# Fitting a nanobody to a MarR-type helix-turn-helix protein

The target is an HTH marR-type domain-containing protein from Aureimonas, or possibly one domain of it: MPHLSKLTPIHIRALVRLDDGHGHMDSVGQEAERLSDAVLVACYELSRMGLVEASSGWRGTVWFRLTARGRTIREVGRT

The starting binder is a 125-residue nanobody: QVQLQESGGGTVQPGGSLKLSCSAAPERTSIINFAGWFRQAPGQEREFVAGIQWRRGRAYYADSVKGRFTISRDNAMNAVYLQMNSVKAEDTAVYYCAALVSRAGVTGGPAYWYWGQGTQVTVSS

Predicted structure:
């Protein structure tokens, strides 16, 4: 079980970025190349923790999105 | 779907240098999307160190190693290298080569992490 106390501010920023940044609907996630370096590094770490998942896109692009667990943790953090 | 083999670990003095190597042997139907290095010190979580996004070769670094470590790759040999300079005691850890790999020809399909066995780096004063 991943420890929520291990999440850093940049991890939280990454979860927010993948969730609903400023009115965007994101059913397919965000392309790695559109993320800042800090957010992208966090996404790699969150993927290891099971909160974010990666998938391949067209021409070998990489996309990140929240897992079910990651969405649950993001929703708890809003309260 | 990929075999990863690390080498180059060992003992180094503070302020010294060390180069880690990782060779990847992906299956023909596999695409490496990202490859790099994580590390784990005793009692700590495994943390990201540096990596390369394979599509365009862009390198990424954890803040703790920026300016001291350099990651590079050899596409023809499917190899990734970590040049560690100005090492500190805090760099002591087992370093794991890691790759994020997906299946060719499947858009939207999952990518999975594959890990090497790890190589010990010890910075001794």
């Amino acid at each position: 079980m991943p420890h929520l106390s291990k999440l850093t501010p940049i991890h939280i920023r990454a979860l927010v970025r993948l969730d609903d940044g400023h009115g965007h609907m994101d059913s397919v996630g965000q392309e790695a190349e559109r993320l800042s370096d800090a957010v992208l590094v966090a996404c790699y770490e969150l993927s290891r923790m099971g909160l974010v998942e990666a998938s391949s896109g067209w021409r070998g692009t990489v996309w990140f999105r929240l897992t079910a667990r990651g969405r649950t943790i993001r929703e708890v953090g809003r309260t | 779907q990929v075999q990863l083999q690390e080498s180059g670990g060992g003992t180094v003095q503070p302020g010294g240098s060390l180069k880690l190597s990782c060779s990847a042997a992906p299956e023909r139907t596999s695409i490496i999307n990202f490859a790099g290095w994580f590390r784990q010190a005793p009692g700590q979580e495994r943390e990201f160190v540096a990596g390369i996004q394979w599509r365009r070769g862009r390198a990424y670094y954890a803040d703790s190693v920026k300016g001291r470590f350099t990651i590079s790759r050899d596409n023809a040999m499917n190899a990734v290298y970590l040049q560690m300079n100005s090492v500190k005691a805090e760099d002591t850890a087992v370093y794991y080569c890691a790759a994020l790999v997906s299946r060719a020809g499947v858009t939207g399909g999952p990518a999975y992490w594959y890990w090497g066995q790890g190589t010990q780096v010890t910075v001794s004063s």

The site combines a helical face, carrying the target's Asp37, Leu40, Val41, Tyr44 and Arg48, with two strands and their connecting turn, from Ala54 to Val62. Numbering runs sequentially along each chain, not by an antibody scheme.

All structures and outcomes here are computed predictions, not experimental results. Each step is compared with the baseline, the best design up to that point.

## CDR2 and the helical face

Does F34W+R55G+S102E improve recognition of the target? The binder's Phe34 rests on target Tyr44, its Arg55 forms a salt bridge with Glu33, and its Ser102 grazes Ser56.

No, predicted recognition worsens, and the starting design stays. The variant cannot be placed reliably, so there are no new contacts to read. Losing the salt bridge and enlarging the ring beside Tyr44 are both possible causes.

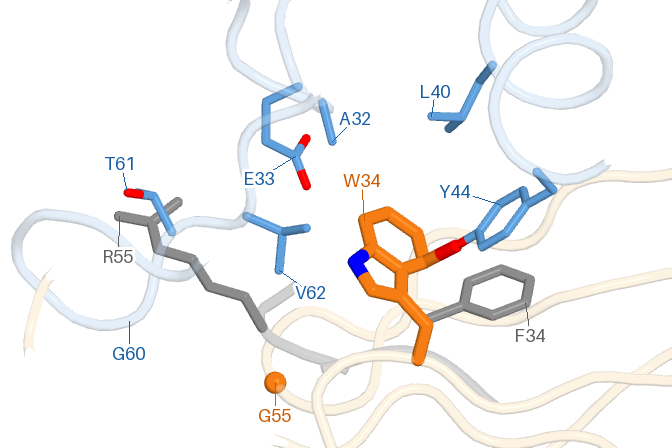
R55G and F34W, with old side chains in gray, new ones in orange, and target residues including Glu33, Tyr44 and Thr61 in blue. These views use one predicted model apiece and draw its polar contacts as dashes; some don't hold up in repeat predictions, and the text doesn't count them.

Would Q53E+Y60F+A111L leave binding unaffected? The binder's Gln53 only brushes the target around Tyr44, Tyr60 lies against Asp37 and Leu40, and Ala111 pairs its backbone with Ala54.

No, predicted binding rises sharply, and this becomes the baseline. Glu53 hydrogen-bonds to target Tyr44, Phe60 extends its reach to Val41 and Tyr44, and Leu111 keeps the backbone bond while adding Ser55, Ser56 and Val62. Better nonpolar packing and the new hydrogen bond plausibly outweigh the loss of Arg55's salt bridge, though no substitution can claim the gain alone.

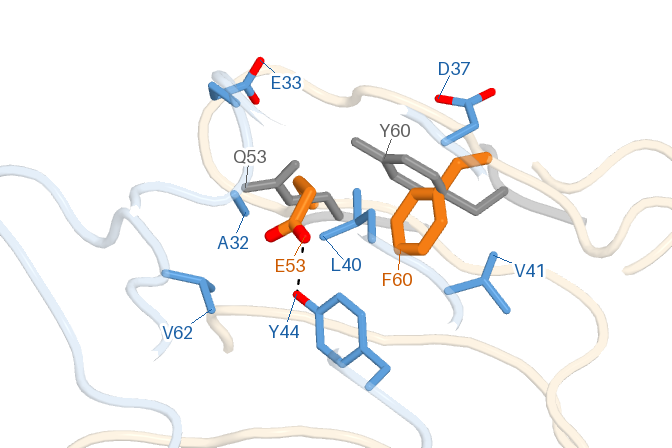
Y60F and Q53E beside target Asp37, Leu40, Val41, Tyr44 and Val62.

## CDR3 and the target's strands

Does S102T+T107R+L111W compromise binding? In the binder, Ser102 skims target Ser56, Thr107 sits on Gly57, and Leu111 covers Ala54 to Ser56 and Val62.

Yes, predicted binding is badly compromised. Trp111 touches the same residues as leucine but loses the backbone bond to Ala54, while Thr102 and Arg107 find no lasting partner. The bulky indole may push the loop away from the strand.

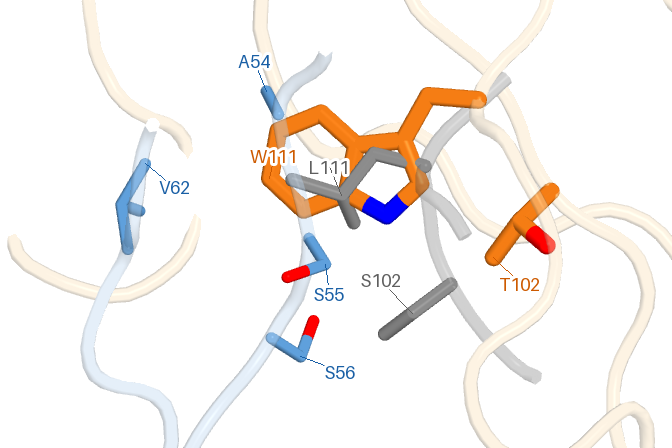
L111W and S102T near target Ala54, Ser55, Ser56 and Val62.

What does F34Y+L100Q+S102T do to binding? The binder's Phe34 and Leu100 both press on target Tyr44, with Ser102 at the fringe of Ser56.

It greatly weakens predicted binding. Tyr34 still meets Tyr44 and Thr102 settles against Ser56, but Gln100 makes only glancing contact. Replacing greasy groups with polar ones around the target's aromatic ring is a likely cost.

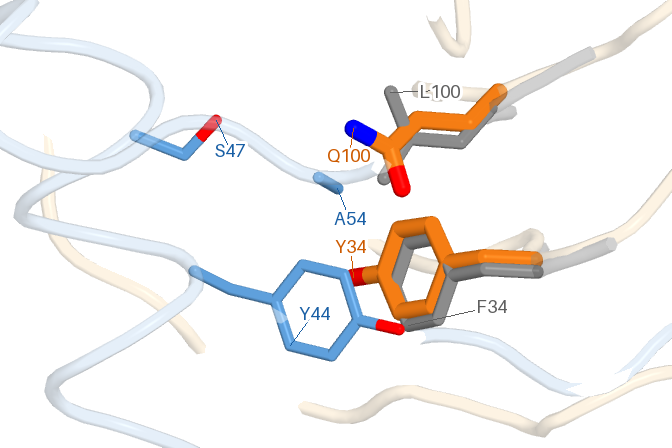
L100Q and F34Y with target Tyr44, Ser47 and Ala54.

## From the turn at Arg59 to the helix

Does R55S+S102N confer better recognition? The binder's Arg55 now lies against target Arg59, positive charge beside positive charge, and Ser102 hardly reaches Ser56.

No, predicted recognition is about the same, so the baseline stays. Ser55 shifts to target Gly60 and Thr61, and Asn102 hydrogen-bonds to Ser56, while binder Phe60 loses touch with Asp37. These gains and losses may simply cancel.

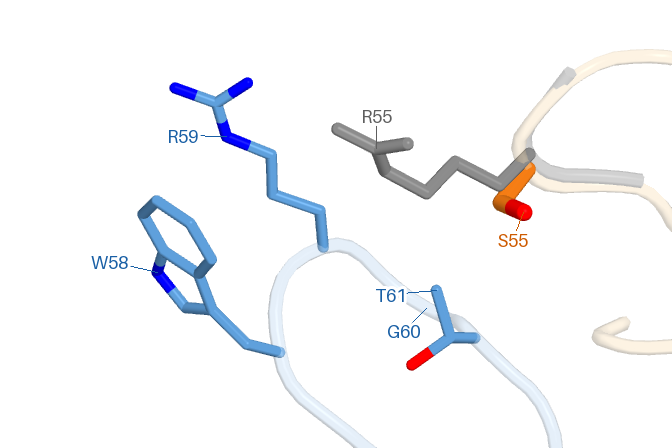
R55S beside the target's turn from Trp58 to Thr61.

Is it true that R55N+F60Y leaves binding unaffected? It replaces the same arginine next to target Arg59 and restores the hydroxyl on the binder ring that covers Asp37, Leu40, Val41 and Tyr44.

No, predicted binding drops steeply. Asn55 scarcely meets the turn, Tyr60 keeps only Leu40 and Tyr44, and binder Glu53 loses its hydrogen bond to Tyr44. Since serine was tolerated at 55, suspicion falls on the hydroxyl, which may be hard to bury here.

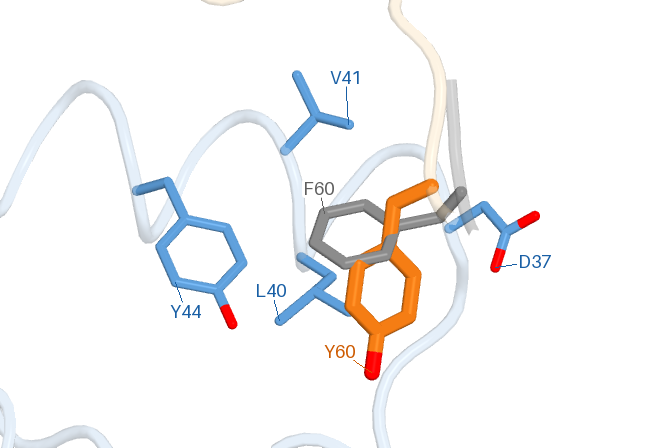
F60Y against target Asp37, Leu40, Val41 and Tyr44.

Is binding compromised by R55L+G109S? The binder's Arg55 leans on target Arg59, and its Gly109 shares a backbone hydrogen bond with Ser56.

It isn't; predicted binding strengthens, and both substitutions join the baseline. Leu55 keeps the contact with Arg59 without the like charge, and Ser109 adds a hydrogen bond to Ser56. Binder Arg56 also gains a salt bridge to target Glu31. Less repulsion and the added polar contacts could each contribute.

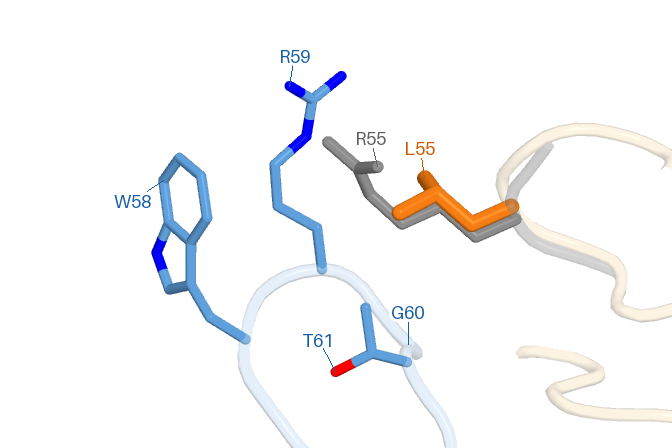
R55L with target Trp58, Arg59, Gly60 and Thr61.

What happens to binding with F34V+F60Y+P110M? The binder's Phe34 and Phe60 both touch target Tyr44, and Pro110 rests on the target's own Glu53.

Predicted binding becomes much weaker. Val34 and Met110 keep their predecessors' partners, but Tyr60 holds only Leu40, and binder Asn33 lets go of target Gly60 and Thr61. Tyrosine again covers less of the helix, which probably explains part of the loss.

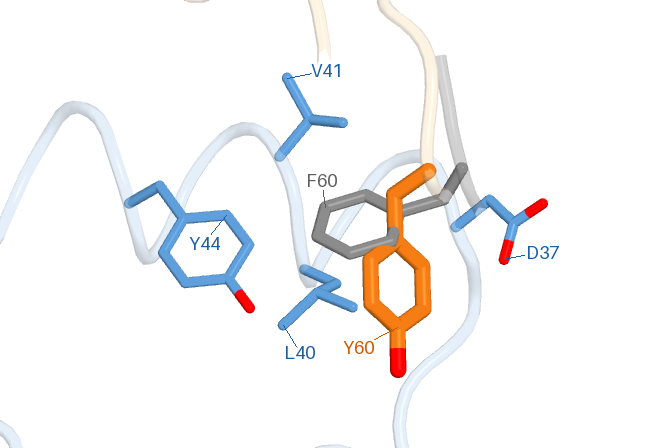
F60Y beside the target helix at Asp37, Leu40, Val41 and Tyr44.

Does N33S+E53D+R58A improve recognition? The binder's Asn33 hydrogen-bonds to the target backbone at Gly60 and Thr61, and its Glu53 to Tyr44. Its Arg58 bonds to the backbone of Ala32 and Leu35 and pairs with Asp37.

No, predicted recognition is far worse. Ser33 just brushes target Val62, and neither Asp53 nor Ala58 holds a stable contact. All the new side chains are shorter, so lost reach is a likely explanation, even where aspartate preserves the charge.

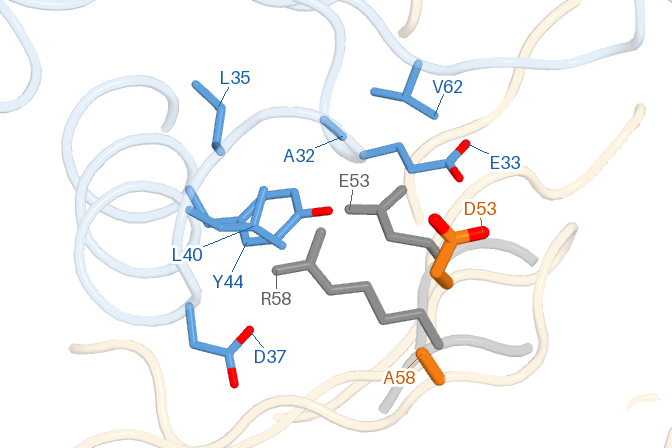
R58A and E53D among target Ala32, Leu35, Asp37 and Tyr44.

## The strand edge at Ser56

Would binding be unchanged by S30F+S109E+W113L? The binder's Ser30 has no regular partner, Ser109 bonds to target Ser56, and Trp113 lies on Tyr44 and Arg48 while hydrogen-bonding to Ser47.

No, predicted binding rises, and all three are carried forward. Glu109 keeps the backbone pairing with Ser56, Leu113 touches only Arg48, and Phe30 stays off the target. Binder Glu53 and Leu100 now reach Val62, and Gly108 bonds further to Ser56. A smaller residue at 113 may let its neighbors settle, but the contacts do not clearly explain the gain.

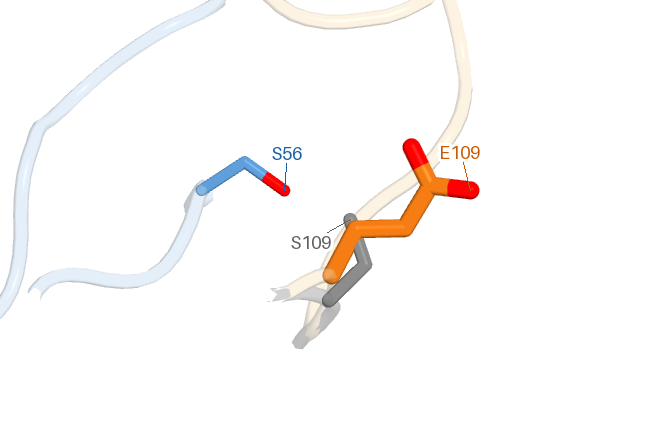
S109E next to target Ser56.

Does T107R+E109Y compromise binding? The binder's Thr107 nestles against target Gly57 and Trp58, and Glu109 runs alongside Ser56.

Yes, predicted binding suffers severely, and no dependable arrangement of the complex emerges. Large side chains may disturb this close backbone pairing. Arg107 has now appeared in two heavy losses, though never alone.

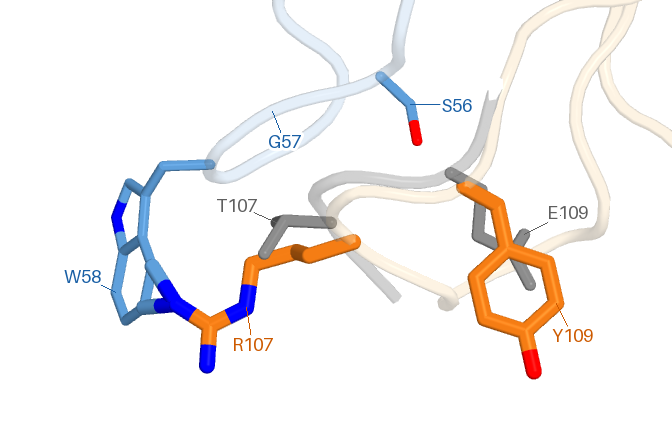
E109Y and T107R with target Ser56, Gly57 and Trp58.

How does F34N+A59S+L111F affect binding? The binder's Phe34 contacts target Tyr44, Ala59 grazes Asp37, and Leu111 lies along Ala54 to Ser56.

It weakens predicted binding greatly, leaving the binder's position uncertain. Phenylalanine at 111 may fit poorly, as tryptophan seemed to, but removing the ring at 34 could matter just as much.

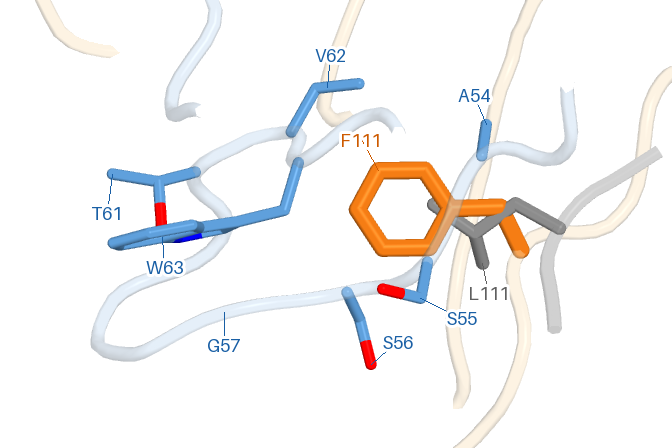
L111F, with the variant laid onto the earlier design's pose, near target Ala54, Ser56, Val62 and Trp63.

## Around Tyr44

Does F34W+L100E give better recognition of the target? The binder's Phe34 and Leu100 both meet target Tyr44, and the leucine also touches Val62.

No, predicted recognition is much worse. The nanobody docks differently, with Trp34 on target Pro9, Ile12 and Val16, and Glu100 in a salt bridge with Arg13. A charge and a larger ring probably suit the original nonpolar patch poorly, and attractive contacts elsewhere need not make up for leaving it.

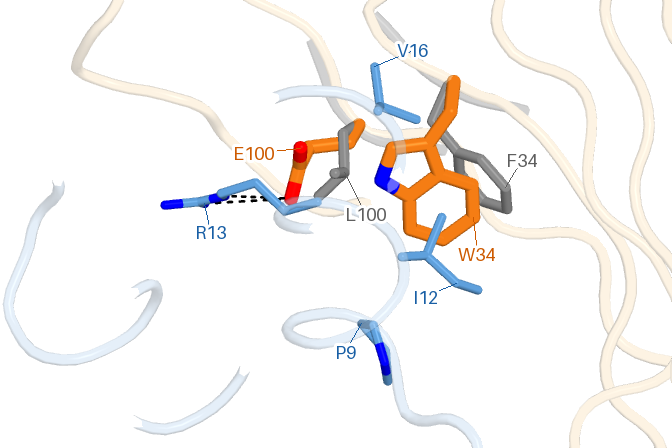
L100E and F34W, with the old binder laid onto the new pose, beside target Pro9, Ile12, Arg13 and Val16.

Is it true that F34Y+L55R+F60Y makes no difference to binding? The binder's two phenylalanines sit against target Tyr44, and Leu55 against Arg59.

No, predicted binding falls a long way, and the complex has no trustworthy geometry. Added hydroxyls near Tyr44 and a restored positive charge near Arg59 are plausible burdens that this step cannot separate.

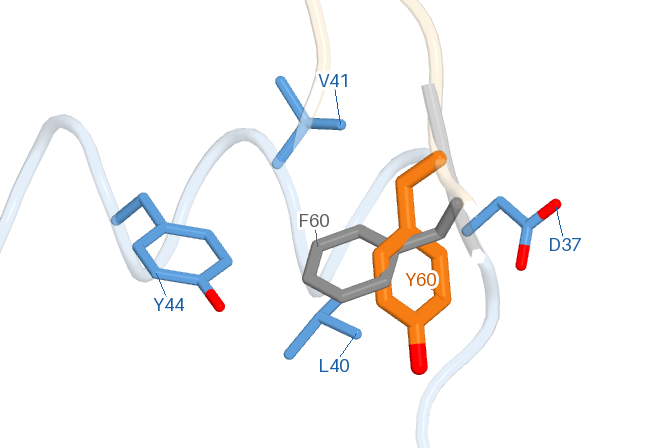
F60Y near target Asp37, Leu40, Val41 and Tyr44.

Is binding harmed by N33H+R56K+F60W? The binder's Asn33 bonds to the backbone of target Gly60, Arg56 pairs with Glu31, and Phe60 spans the helix from Asp37 to Tyr44.

Yes, predicted binding is far weaker, with no reliable placement to inspect. These substitutions look conservative, but each changes shape or reach, and tryptophan may be too large for the space on the helix.

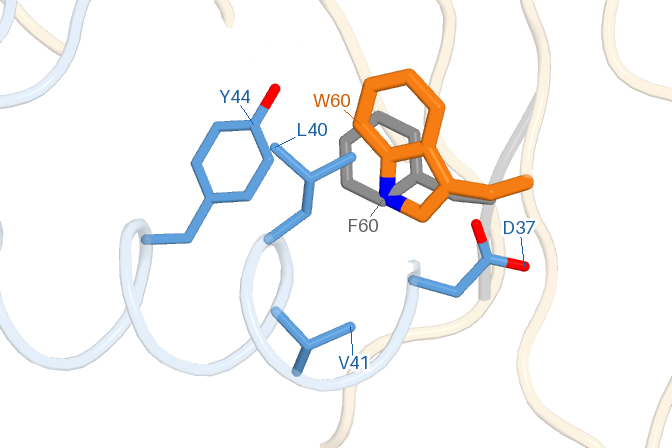
F60W facing target Asp37, Leu40, Val41 and Tyr44.

What does L55N+F60Y+E109G do to binding? The binder's Leu55 touches target Arg59, Phe60 covers the helical patch, and Glu109 pairs with Ser56.

It sharply weakens predicted binding, and the docking is too uncertain to assign contacts. Asn55 and Tyr60 also fared badly together earlier, which points toward that pair, though glycine may loosen CDR3 as well.

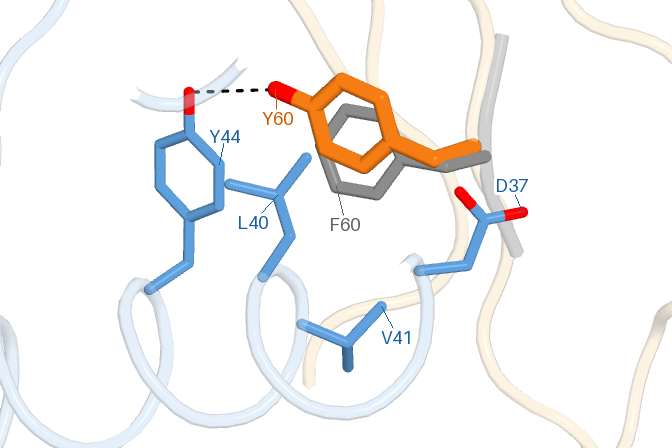
F60Y with the target's Asp37, Leu40, Val41 and Tyr44.

## What the target wants

The best design carries Q53E+Y60F+A111L, R55L+G109S and S30F+S109E+W113L, with glutamate superseding serine at 109. It is predicted to bind far better than the start, with a confidently modelled interface.

Its sequence is: QVQLQESGGGTVQPGGSLKLSCSAAPERTFIINFAGWFRQAPGQEREFVAGIEWLRGRAFYADSVKGRFTISRDNAMNAVYLQMNSVKAEDTAVYYCAALVSRAGVTGEPLYLYWGQGTQVTVSS

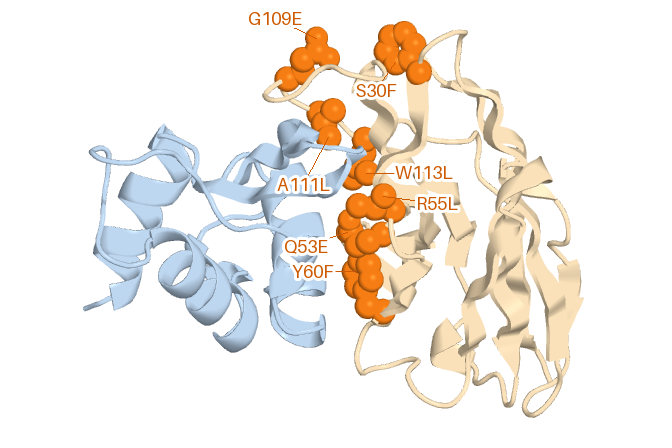
The whole final complex, with the target in pale blue, the binder in pale orange, and side chains that differ from the start as orange spheres.

The predictions favor a nonpolar surround for target Tyr44, built from binder Phe34, Phe48, Phe60 and Leu100, with Glu53 long enough to hydrogen-bond to it. Along the target's Ala54 to Ser56, they favor backbone pairing through binder positions 108, 109 and 111, with a compact threonine at 107 and leucine at 111. Leucine also suffices at 113, against target Arg48.

At the rim, the favored binder has an uncharged leucine at 55 beside target Arg59. It keeps Asn33 for the backbone of Gly60, and Arg56 and Arg58 for the acidic Glu31 and Asp37.

The predictions argue against tyrosine or tryptophan at binder position 60, replacing Phe34, polar residues at 100, arginine at 107, aromatic rings at 111, and shortening 33, 53 and 58 together. Every step changes several residues, so these preferences are inferences. The most repeated ones concern Phe34 and Phe60: every variant that replaces either is predicted to bind worse than its baseline.